# Minibinder mutants against a Microcoleaceae ATPase

Target, an ATPase from Microcoleaceae: MNSALEIQQLSWPYLEWDEQDRPSSSSLTQLFSLTGLGEKATELLRNQGLQNEENYQKLIDLFRGNPLYLKLANNLILQLFGGKISKYLSYKPVCLGDELTQILQQQYQRLSELEKEAIAFLSSYHQPLPLSQLLEQFSDTPNQLFKVLLSLERRGLIEKQNLDNEIVFTVDPVMQNYILSCCD

Starting binder: QIVTRTVLGVELEVPENVTIEAEEDEDGIIIYNVTFKDATKKEIEDTLFKIGEKHPPPDGPQIFKITV

Co-folded model of the target and the binder:
């Protein structure tokens, strides 16, 4: 097996392309999480007839450009919100609908107990949470916590930033909505 | 040419030059192995978007391992 293959948290495949828009002559394997498909996401929204294109980017950002999440949200907006993105977004939290809720429930149920505890703790905060605060909360299992945070990040369920030489974490807003609304 | 592939119980219509299968890595995360033969950038992007539009993501947004 080619050991150069590794999982990366990319919003789109990072490949080198030749002049004919084909991958480079060397065979390349790339791992990535499917998020942020800018023009394709916009095209999906336009093709389904949603009004108020000025709000497309807000919807795309909320769902991190995920095609299925956007498709399900589009259907809900058309069916219950008259096709008006601004009306949908005016509710806090936004309505997930049954199908998206079931998908998120299945994602949550695949998490380990410690993963569930960590993401629920992160979800209870309104702002990014520093690693130091997570270590205080999970002081009995620090090595396991590091593995959990990496796993949650690989799954795309949390996001990491470096702020002032400190690593901070936030939860994916769609999963956070599920956790706060459905898991109590 | 478009063919039907089944992945985790879901039927996907993909170009004939594309193979797709799911695997679980050592950490229990589902990864979609997608192999493209003689595909352009547009063909790869369109195919991945179609898969993502149809296939429920098992762990969070779908994670792809593509081979070209």
């Amino acid at each position: 097996m080619n050991s150069a293959l590794e999982i990366q948290q990319l919003s789109w495949p990072y490949l080198e392309w030749d002049e004919q828009d084909r991958p480079s002559s060397s065979s390349l394997t790339q791992l990535f999480s499917l998020t942020g498909l800018g023009e394709k996401a916009t095209e999906l929204l336009r093709n389904q007839g949603l009004q108020n294109e000025e709000n497309y980017q807000k919807l795309i950002d909320l769902f991190r450009g995920n095609p299925l999440y956007l498709k399900l949200a589009n259907n809900l907006i058309l069916q219950l919100f008259g096709g008006k993105i601004s009306k949908y977004l005016s509710y806090k939290p936004v309505c997930l609908g049954d199908e998206l809720t079931q998908i998120l429930q299945q994602q949550y149920q695949r998490l380990s107990e410690l993963e569930k505890e960590a993401i629920a703790f992160l979800s209870s905060y309104h702002q990014p949470l520093p690693l130091s605060q997570l270590l205080e909360q999970f002081s009995d299992t620090p090595n396991q916590l590091f593995k959990v945070l990496l796993s949650l990040e690989r799954r795309g369920l949390i996001e990491k930033q470096n702020l002032d030489n400190e690593i901070v974490f936030t939860v994916d807003p769609v999963m956070q909505n599920y956790i706060l609304s459905c898991c109590d | 040419q478009i063919v039907t592939r089944t992945v985790l119980g879901v039927e996907l219509e993909v170009p004939e030059n594309v193979t797709i299968e799911a695997e679980e890595d050592e950490d229990g995360i589902i990864i979609y192995n997608v192999t493209f033969k003689d595909a352009t950038k547009k063909e790869i992007e369109d195919t991945l978007f179609k898969i993502g539009e149809k296939h429920p993501p098992p762990d969070g947004p779908q994670i792809f391992k593509i081979t070209v």

All structures and binding outcomes described here were computed, not measured.

## The central loop and helix

In simulations of the complex, the binder mutant Pro57→His/Pro61→Tyr bound about as favorably as the starting design, which remained the current lead. Pro57 had rested against target Tyr69 and Ile103, with a backbone hydrogen bond to Gln107, whereas histidine only grazed Gln107. Tyr61 exchanged proline's contacts with target Thr35 and Gly156 for Arg154 and Arg155. Losses and gains may have offset each other.

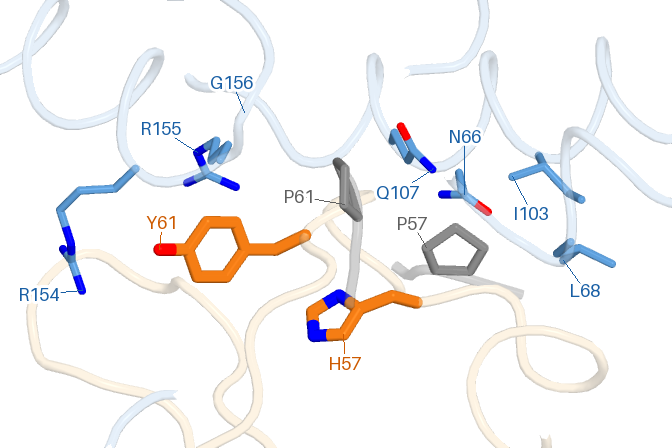
Pro61→Tyr/Pro57→His near target Ile103, Gln107, Arg154 and Arg155, with old side chains in gray, new ones in orange and target residues in blue. Only one of the repeated predictions is pictured each time, with dashes for its possible hydrogen bonds; the text goes by what most predictions agree on, which may be fewer bonds.

With Thr40→Gln/Glu45→Asp in place, the target was predicted to be engaged far less well than by the current lead. Thr40 had touched target Arg22, and Glu45 had hydrogen-bonded to target Trp12. The mutant could not be placed reliably, so neither mutation could be singled out.

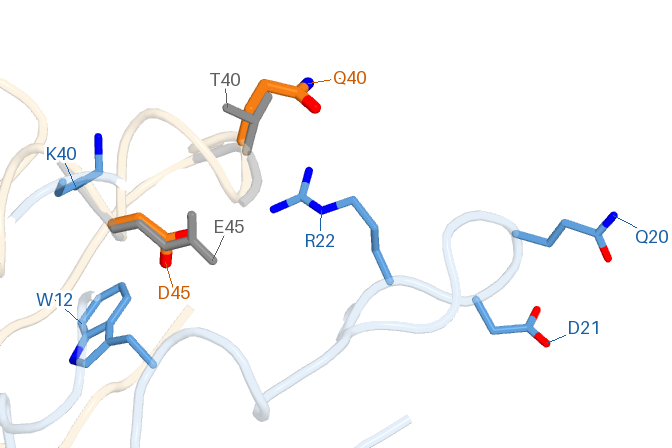
Glu45→Asp/Thr40→Gln beside target Trp12, Asp21 and Arg22.

Predicted binding after Glu53→Met/His55→Pro/Pro57→Gly was greatly reduced. No dependable complex emerged. Glu53 had lain against target Leu44 and Lys71, and His55 had brushed Leu68. Moving a proline and adding a flexible glycine may have reshaped the loop that follows the binder's helix.

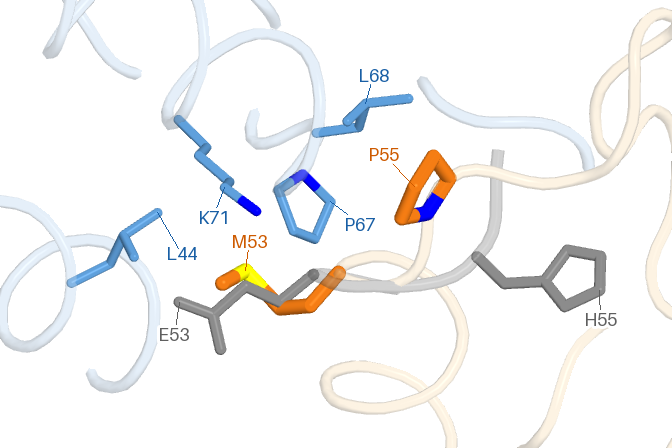
Glu53→Met/His55→Pro with target Leu44, Pro67, Leu68 and Lys71.

Given Gly28→Trp/Glu45→Trp/Phe49→Tyr, the model expected much diminished binding. Gly28 had made a backbone hydrogen bond to target Arg110, Glu45 had met Trp12, and Phe49 had nestled among Leu37, Lys40, Ala41, Leu44 and Pro67. The new tryptophans could have crowded the interface, but the mutant's position was too uncertain to tell.

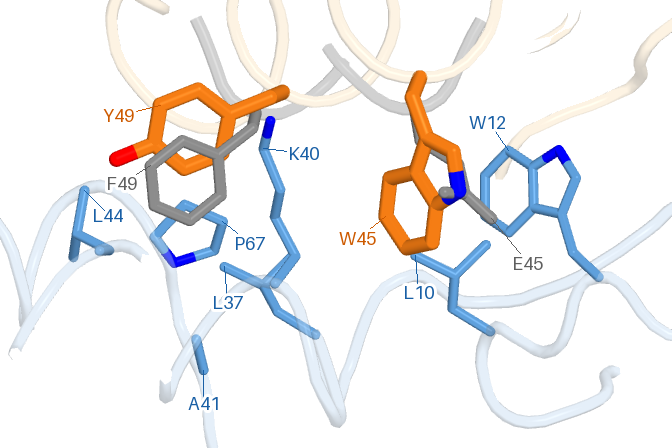
Phe49→Tyr/Glu45→Trp among target Trp12, Leu37, Lys40, Leu44 and Pro67.

## The terminal strand and nearby loops

With Glu16→Asp/Asp59→Tyr/Ile66→Val, computed binding weakened sharply. The model found no convincing arrangement. Glu16 had made no lasting target contact, but Asp59 had formed salt bridges with target Arg110 and Arg155, which neutral tyrosine cannot replace. Valine also offered less nonpolar surface where Ile66 had met target Pro13 and Phe32.

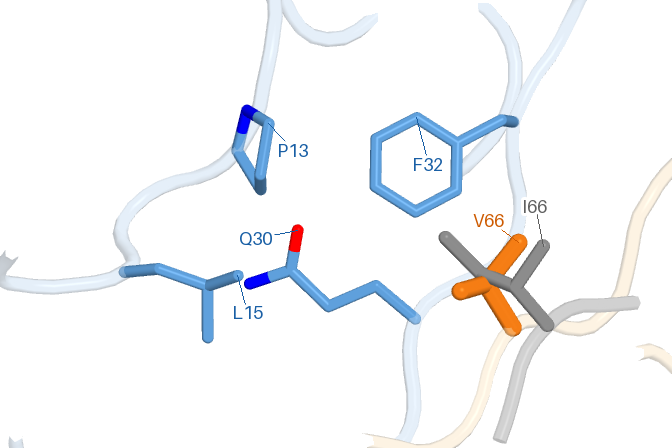
Ile66→Val near target Pro13, Leu15, Gln30 and Phe32.

The Ala39→Gly/His55→Leu/Phe64→Gln mutant bound far less favorably than the current lead in simulations. Its placement was unresolved. Ala39 and His55 had been peripheral, while Phe64 had paired its backbone with target Phe32 and leaned against Phe32 and Leu34. Replacing this ring with a polar amide was a plausible cause, though not an isolated one.

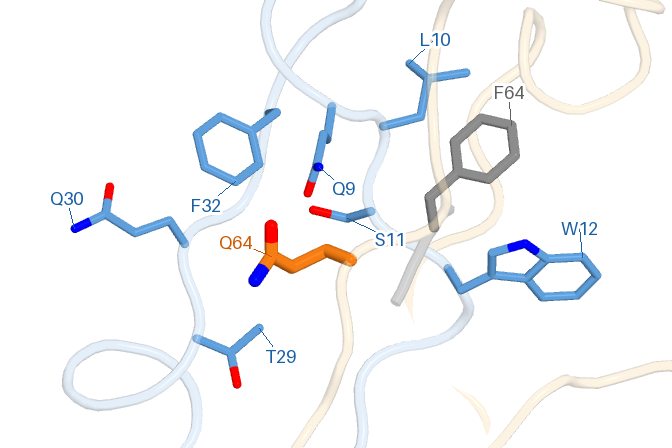
Phe64→Gln with target Trp12, Thr29, Gln30 and Phe32.

## The helix face and the loop at positions 57–61

With Glu45→Tyr/Pro57→Ala in place, modelled engagement of the target was worse than with the current lead. Tyr45 lay against target Trp12, Pro13 and Trp17 but lacked glutamate's hydrogen bond to Trp12. Ala57 kept the backbone bond to target Gln107 and lost proline's contacts with Tyr69 and Ile103. The added aromatic surface apparently did not make up for these losses.

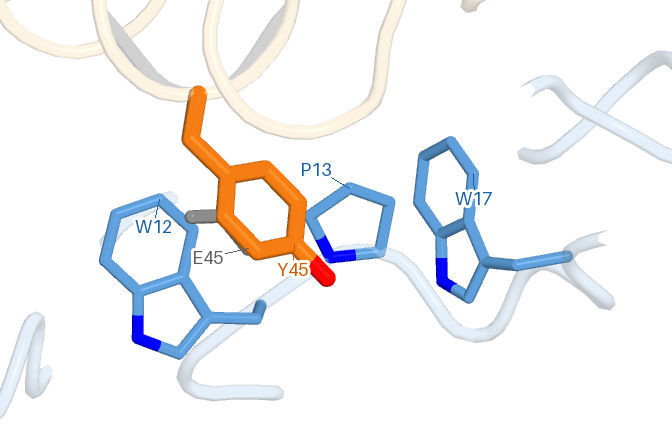
Glu45→Tyr beside target Trp12, Pro13 and Trp17.

Predicted binding after Glu45→Asp/Pro61→Met was greatly improved, and this mutant became the current lead. Asp45 left target Trp12 for Leu37. Whereas Pro61 had touched target Thr35 and Gly156, Met61 reached Ser11, Trp12, Tyr14, Arg64 and Gly156 and formed a backbone hydrogen bond with Arg155. Elsewhere, binder Asp27 and Gly60 gained hydrogen bonds and Ile66 met target Trp17, while contacts with target Asp21 and Arg22 were lost.

Methionine offers a long, flexible side chain and the backbone NH that proline lacks, either of which may have helped seat the loop. Asp45 had also appeared in the much poorer mutant carrying Gln40, so its effect could not be separated from that of its partners.

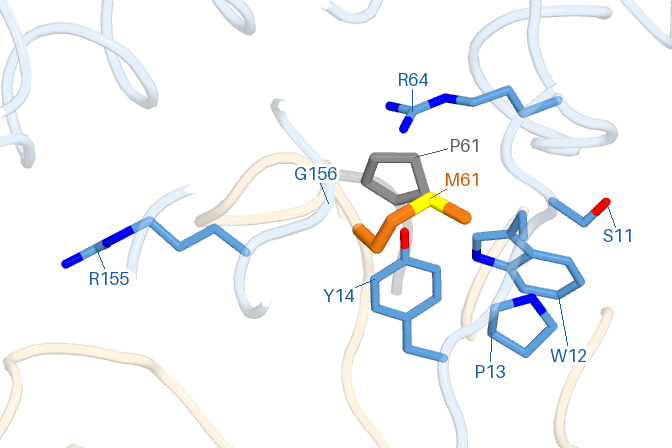
Pro61→Met among target Ser11, Trp12, Tyr14, Arg64, Arg155 and Gly156.

Given Gly52→Met/Asp59→Phe, the model expected binding far below that of the current lead. It could not settle on a complex. Gly52 had formed a backbone hydrogen bond with target Leu68, a close approach that a side chain might obstruct. Phenylalanine also removed the charge through which Asp59 had paired with target Arg110 and Arg155.

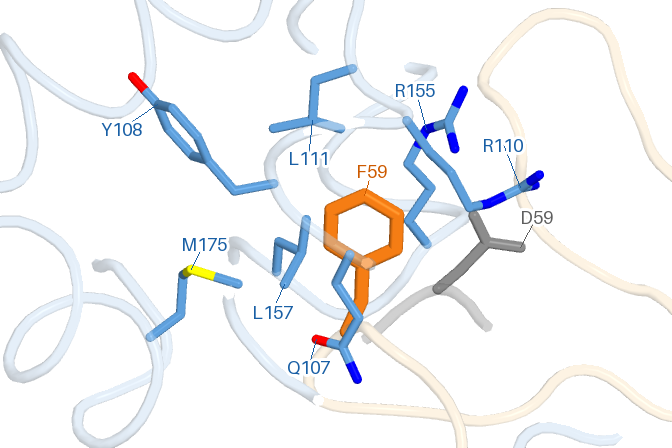
Asp59→Phe, laid onto the earlier design's pose, near target Gln107, Arg110 and Arg155.

With Asp45→Glu/Asp59→Pro/Met61→Pro, predicted binding fell steeply. No trustworthy placement was obtained. Two mutations restored starting residues, undoing Asp45 and Met61, so this mutant differed from the starting design only by Pro59. Because that design had formed a defined complex, the comparison implicated position 59, where proline both removed the charge facing the target arginines and constrained the backbone.

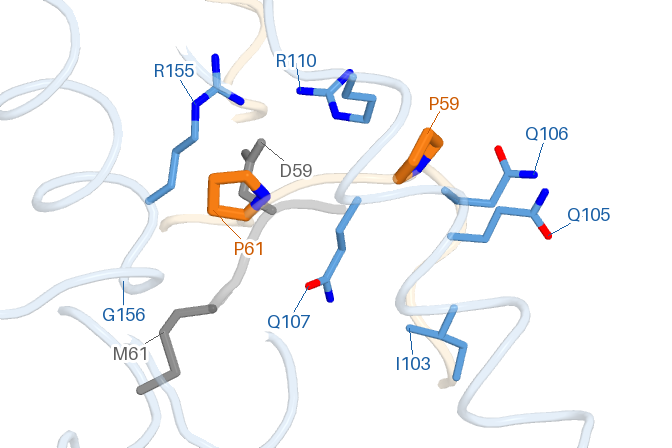
Met61→Pro/Asp59→Pro, laid onto the earlier design's pose, with target Gln107, Arg110, Arg155 and Gly156.

In simulations, the Ala39→Tyr/Gly60→Asn mutant bound much less favorably than the current lead. Its orientation remained uncertain. Ala39 had no persistent target contact, whereas the Gly60 backbone had hydrogen-bonded to target Arg64 and Arg155. The loop may have needed glycine's small size or conformational freedom, although Tyr39 could also have contributed.

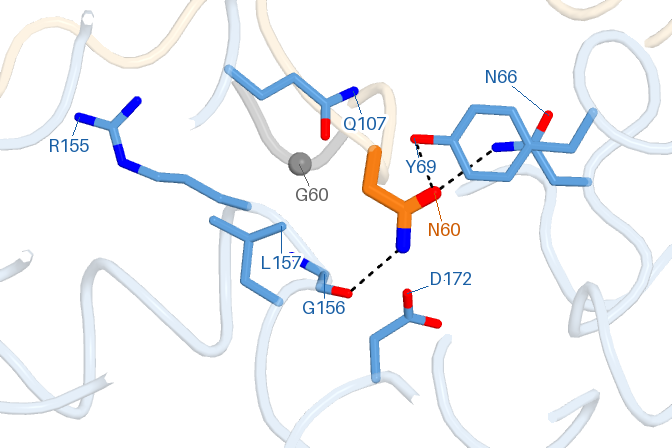
Gly60→Asn near target Asn66, Tyr69, Arg155 and Gly156.

## The strands, helix and loop together

With Ile31→His/Lys65→Arg/Ile66→Lys in place, the target was predicted to be engaged far more poorly. No reliable structure of the complex resulted. Ile31 had only skimmed the target, and arginine could in principle preserve the salt bridge from Lys65 to target Asp18. Lys66 seemed the harsher change, putting a charge where isoleucine had met target Leu15, Trp17 and Phe32.

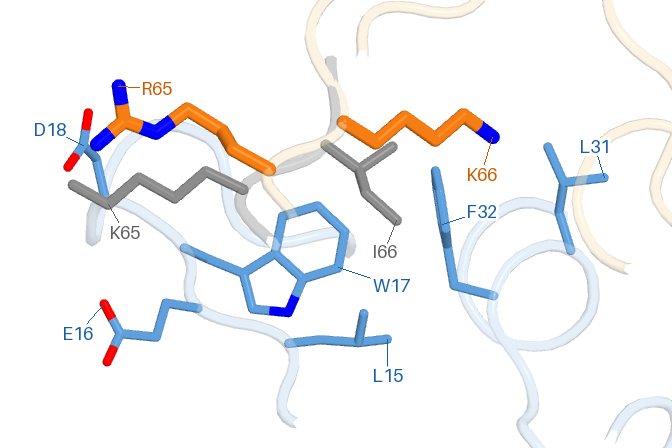
Ile66→Lys/Lys65→Arg, laid onto the earlier design's pose, beside target Leu15, Trp17, Asp18 and Phe32.

Computed binding after Glu53→Arg/Asp59→Leu was much reduced. The binder again lacked a well-defined position. Glu53 had touched target Pro67, and its charge was now reversed. Leucine resembles aspartate in shape but could not sustain the salt bridges to target Arg110 and Arg155.

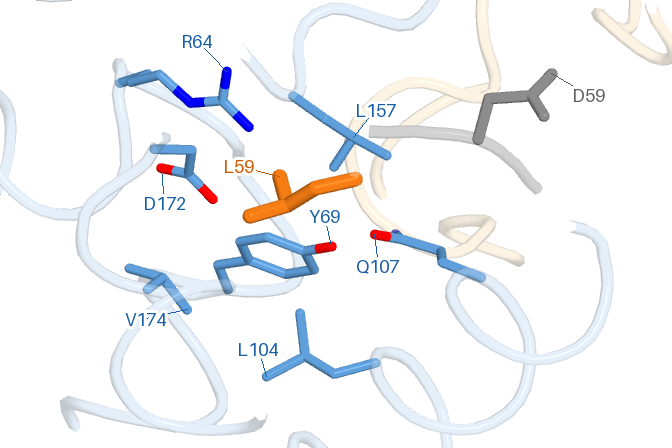
Asp59→Leu, laid onto the earlier design's pose, near target Arg64, Tyr69, Gln107 and Leu157.

Given Glu24→Ser/Asp27→Ser/Phe49→Lys, the model expected severely diminished binding. It gave no credible complex. Glu24 had not engaged the target consistently, but Asp27 had formed a salt bridge with target Arg154. Lys49 placed a positive charge in the largely nonpolar site that Phe49 had filled, next to target Lys40. Either of the latter two mutations could have been costly.

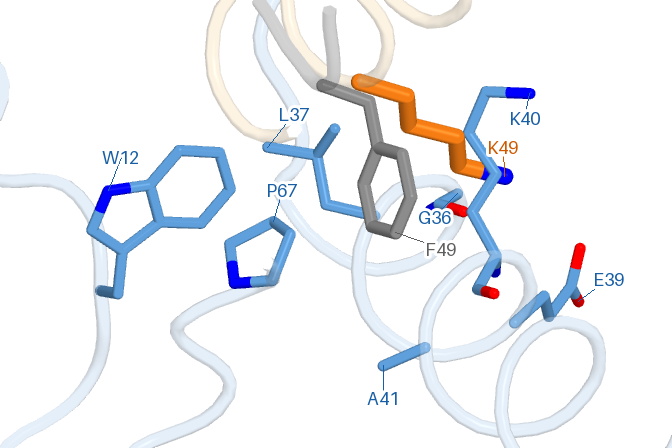
Phe49→Lys, laid onto the earlier design's pose, among target Leu37, Lys40, Ala41 and Pro67.

With Thr47→Val/Phe49→Tyr/Met61→Arg, predicted binding improved, and this mutant became the current lead. Position 47 had no stable target contact before or after. Tyr49 retained contact with target Lys40, Leu44 and Pro67, exchanged Leu37 and Ala41 for Trp12, and hydrogen-bonded to the Lys40 backbone. Arg61 kept methionine's contacts with target Ser11, Tyr14 and Gly156 and the backbone bond to Arg155, and added hydrogen bonds to the backbones of Glu153 and Arg154.

Those residues lie at the end of a target helix, where exposed carbonyls suit arginine's guanidinium group. The new bonds may have outweighed those lost by binder Asp27 and Gly60, but no mutation was tested alone. The result also suggested that Tyr49 had not by itself caused the earlier setback with two tryptophans.

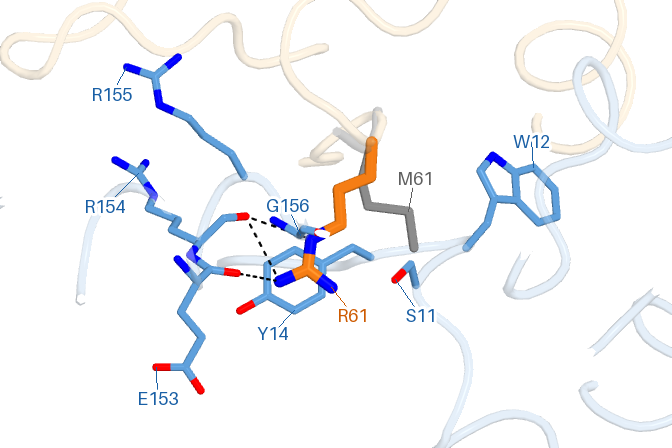
Met61→Arg with target Ser11, Tyr14, Glu153, Arg154, Arg155 and Gly156.

In simulations, the Pro56→Ile/Asp59→Asn/Ile66→Thr mutant bound far less favorably than the current lead. The binder shifted on the target. Ile56 kept proline's contacts with target Leu68 and Ile103 and added Tyr69, but Asn59 lost the salt bridges to Arg110 and Arg155. Thr66 traded contact with target Phe32 for a backbone bond to Gln30. Since asparagine is close to aspartate in size, the result was consistent with a need for negative charge at position 59.

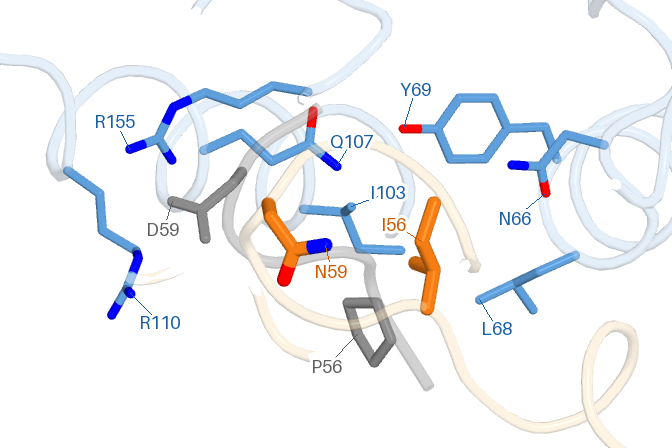
Pro56→Ile/Asp59→Asn near target Leu68, Tyr69, Ile103, Arg110 and Arg155.

## The final complex

The best design carried Glu45→Asp/Thr47→Val/Phe49→Tyr/Pro61→Arg. It was predicted to bind far better than the starting design, and its interface was modelled with confidence.

Final binder: QIVTRTVLGVELEVPENVTIEAEEDEDGIIIYNVTFKDATKKEIDDVLYKIGEKHPPPDGRQIFKITV

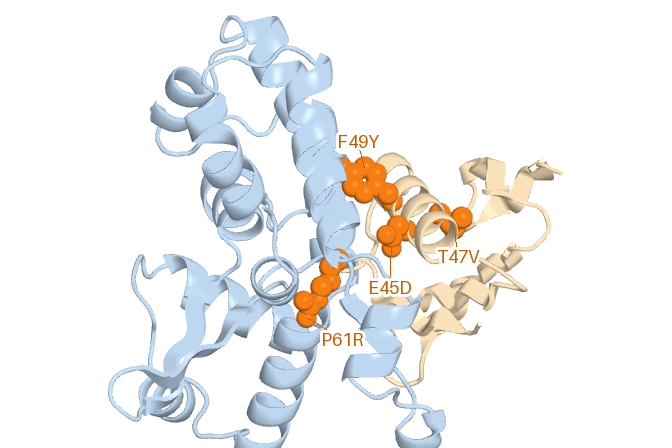
The whole final complex, with the target in pale blue, the binder in pale orange and side chains that differ from the start as orange spheres.

## What the target wants from a binder

The predictions favor acidic side chains facing the target's arginines: binder Asp59 against Arg110 and Arg155, and Asp25 and Asp27 against Arg154. Every mutant that replaced Asp59 was predicted to bind far worse. At binder position 61, they favor a long, flexible residue, methionine or arginine, that reaches target Ser11 and Tyr14 while its backbone bonds to Arg155.

On the binder's helix, they favor an aromatic ring at position 49 against target Lys40, Leu44 and Pro67, with tyrosine adding a hydrogen bond. Asp45 accompanied both gains, although its own contribution is unknown. On the terminal strand, they favor nonpolar Phe64 and Ile66, which in the final model met target Trp12, Pro13, Leu15 and Phe32, with Lys65 paired to target Asp18.

The changes to avoid are removing the charge at binder position 59, putting lysine at 49, placing polar residues at 64 or 66, and enlarging Gly28, Gly52 or Gly60. Pro57 also seems worth keeping, since no mutant replacing it improved predicted binding. Most of these preferences are inferred from mutations made in combination.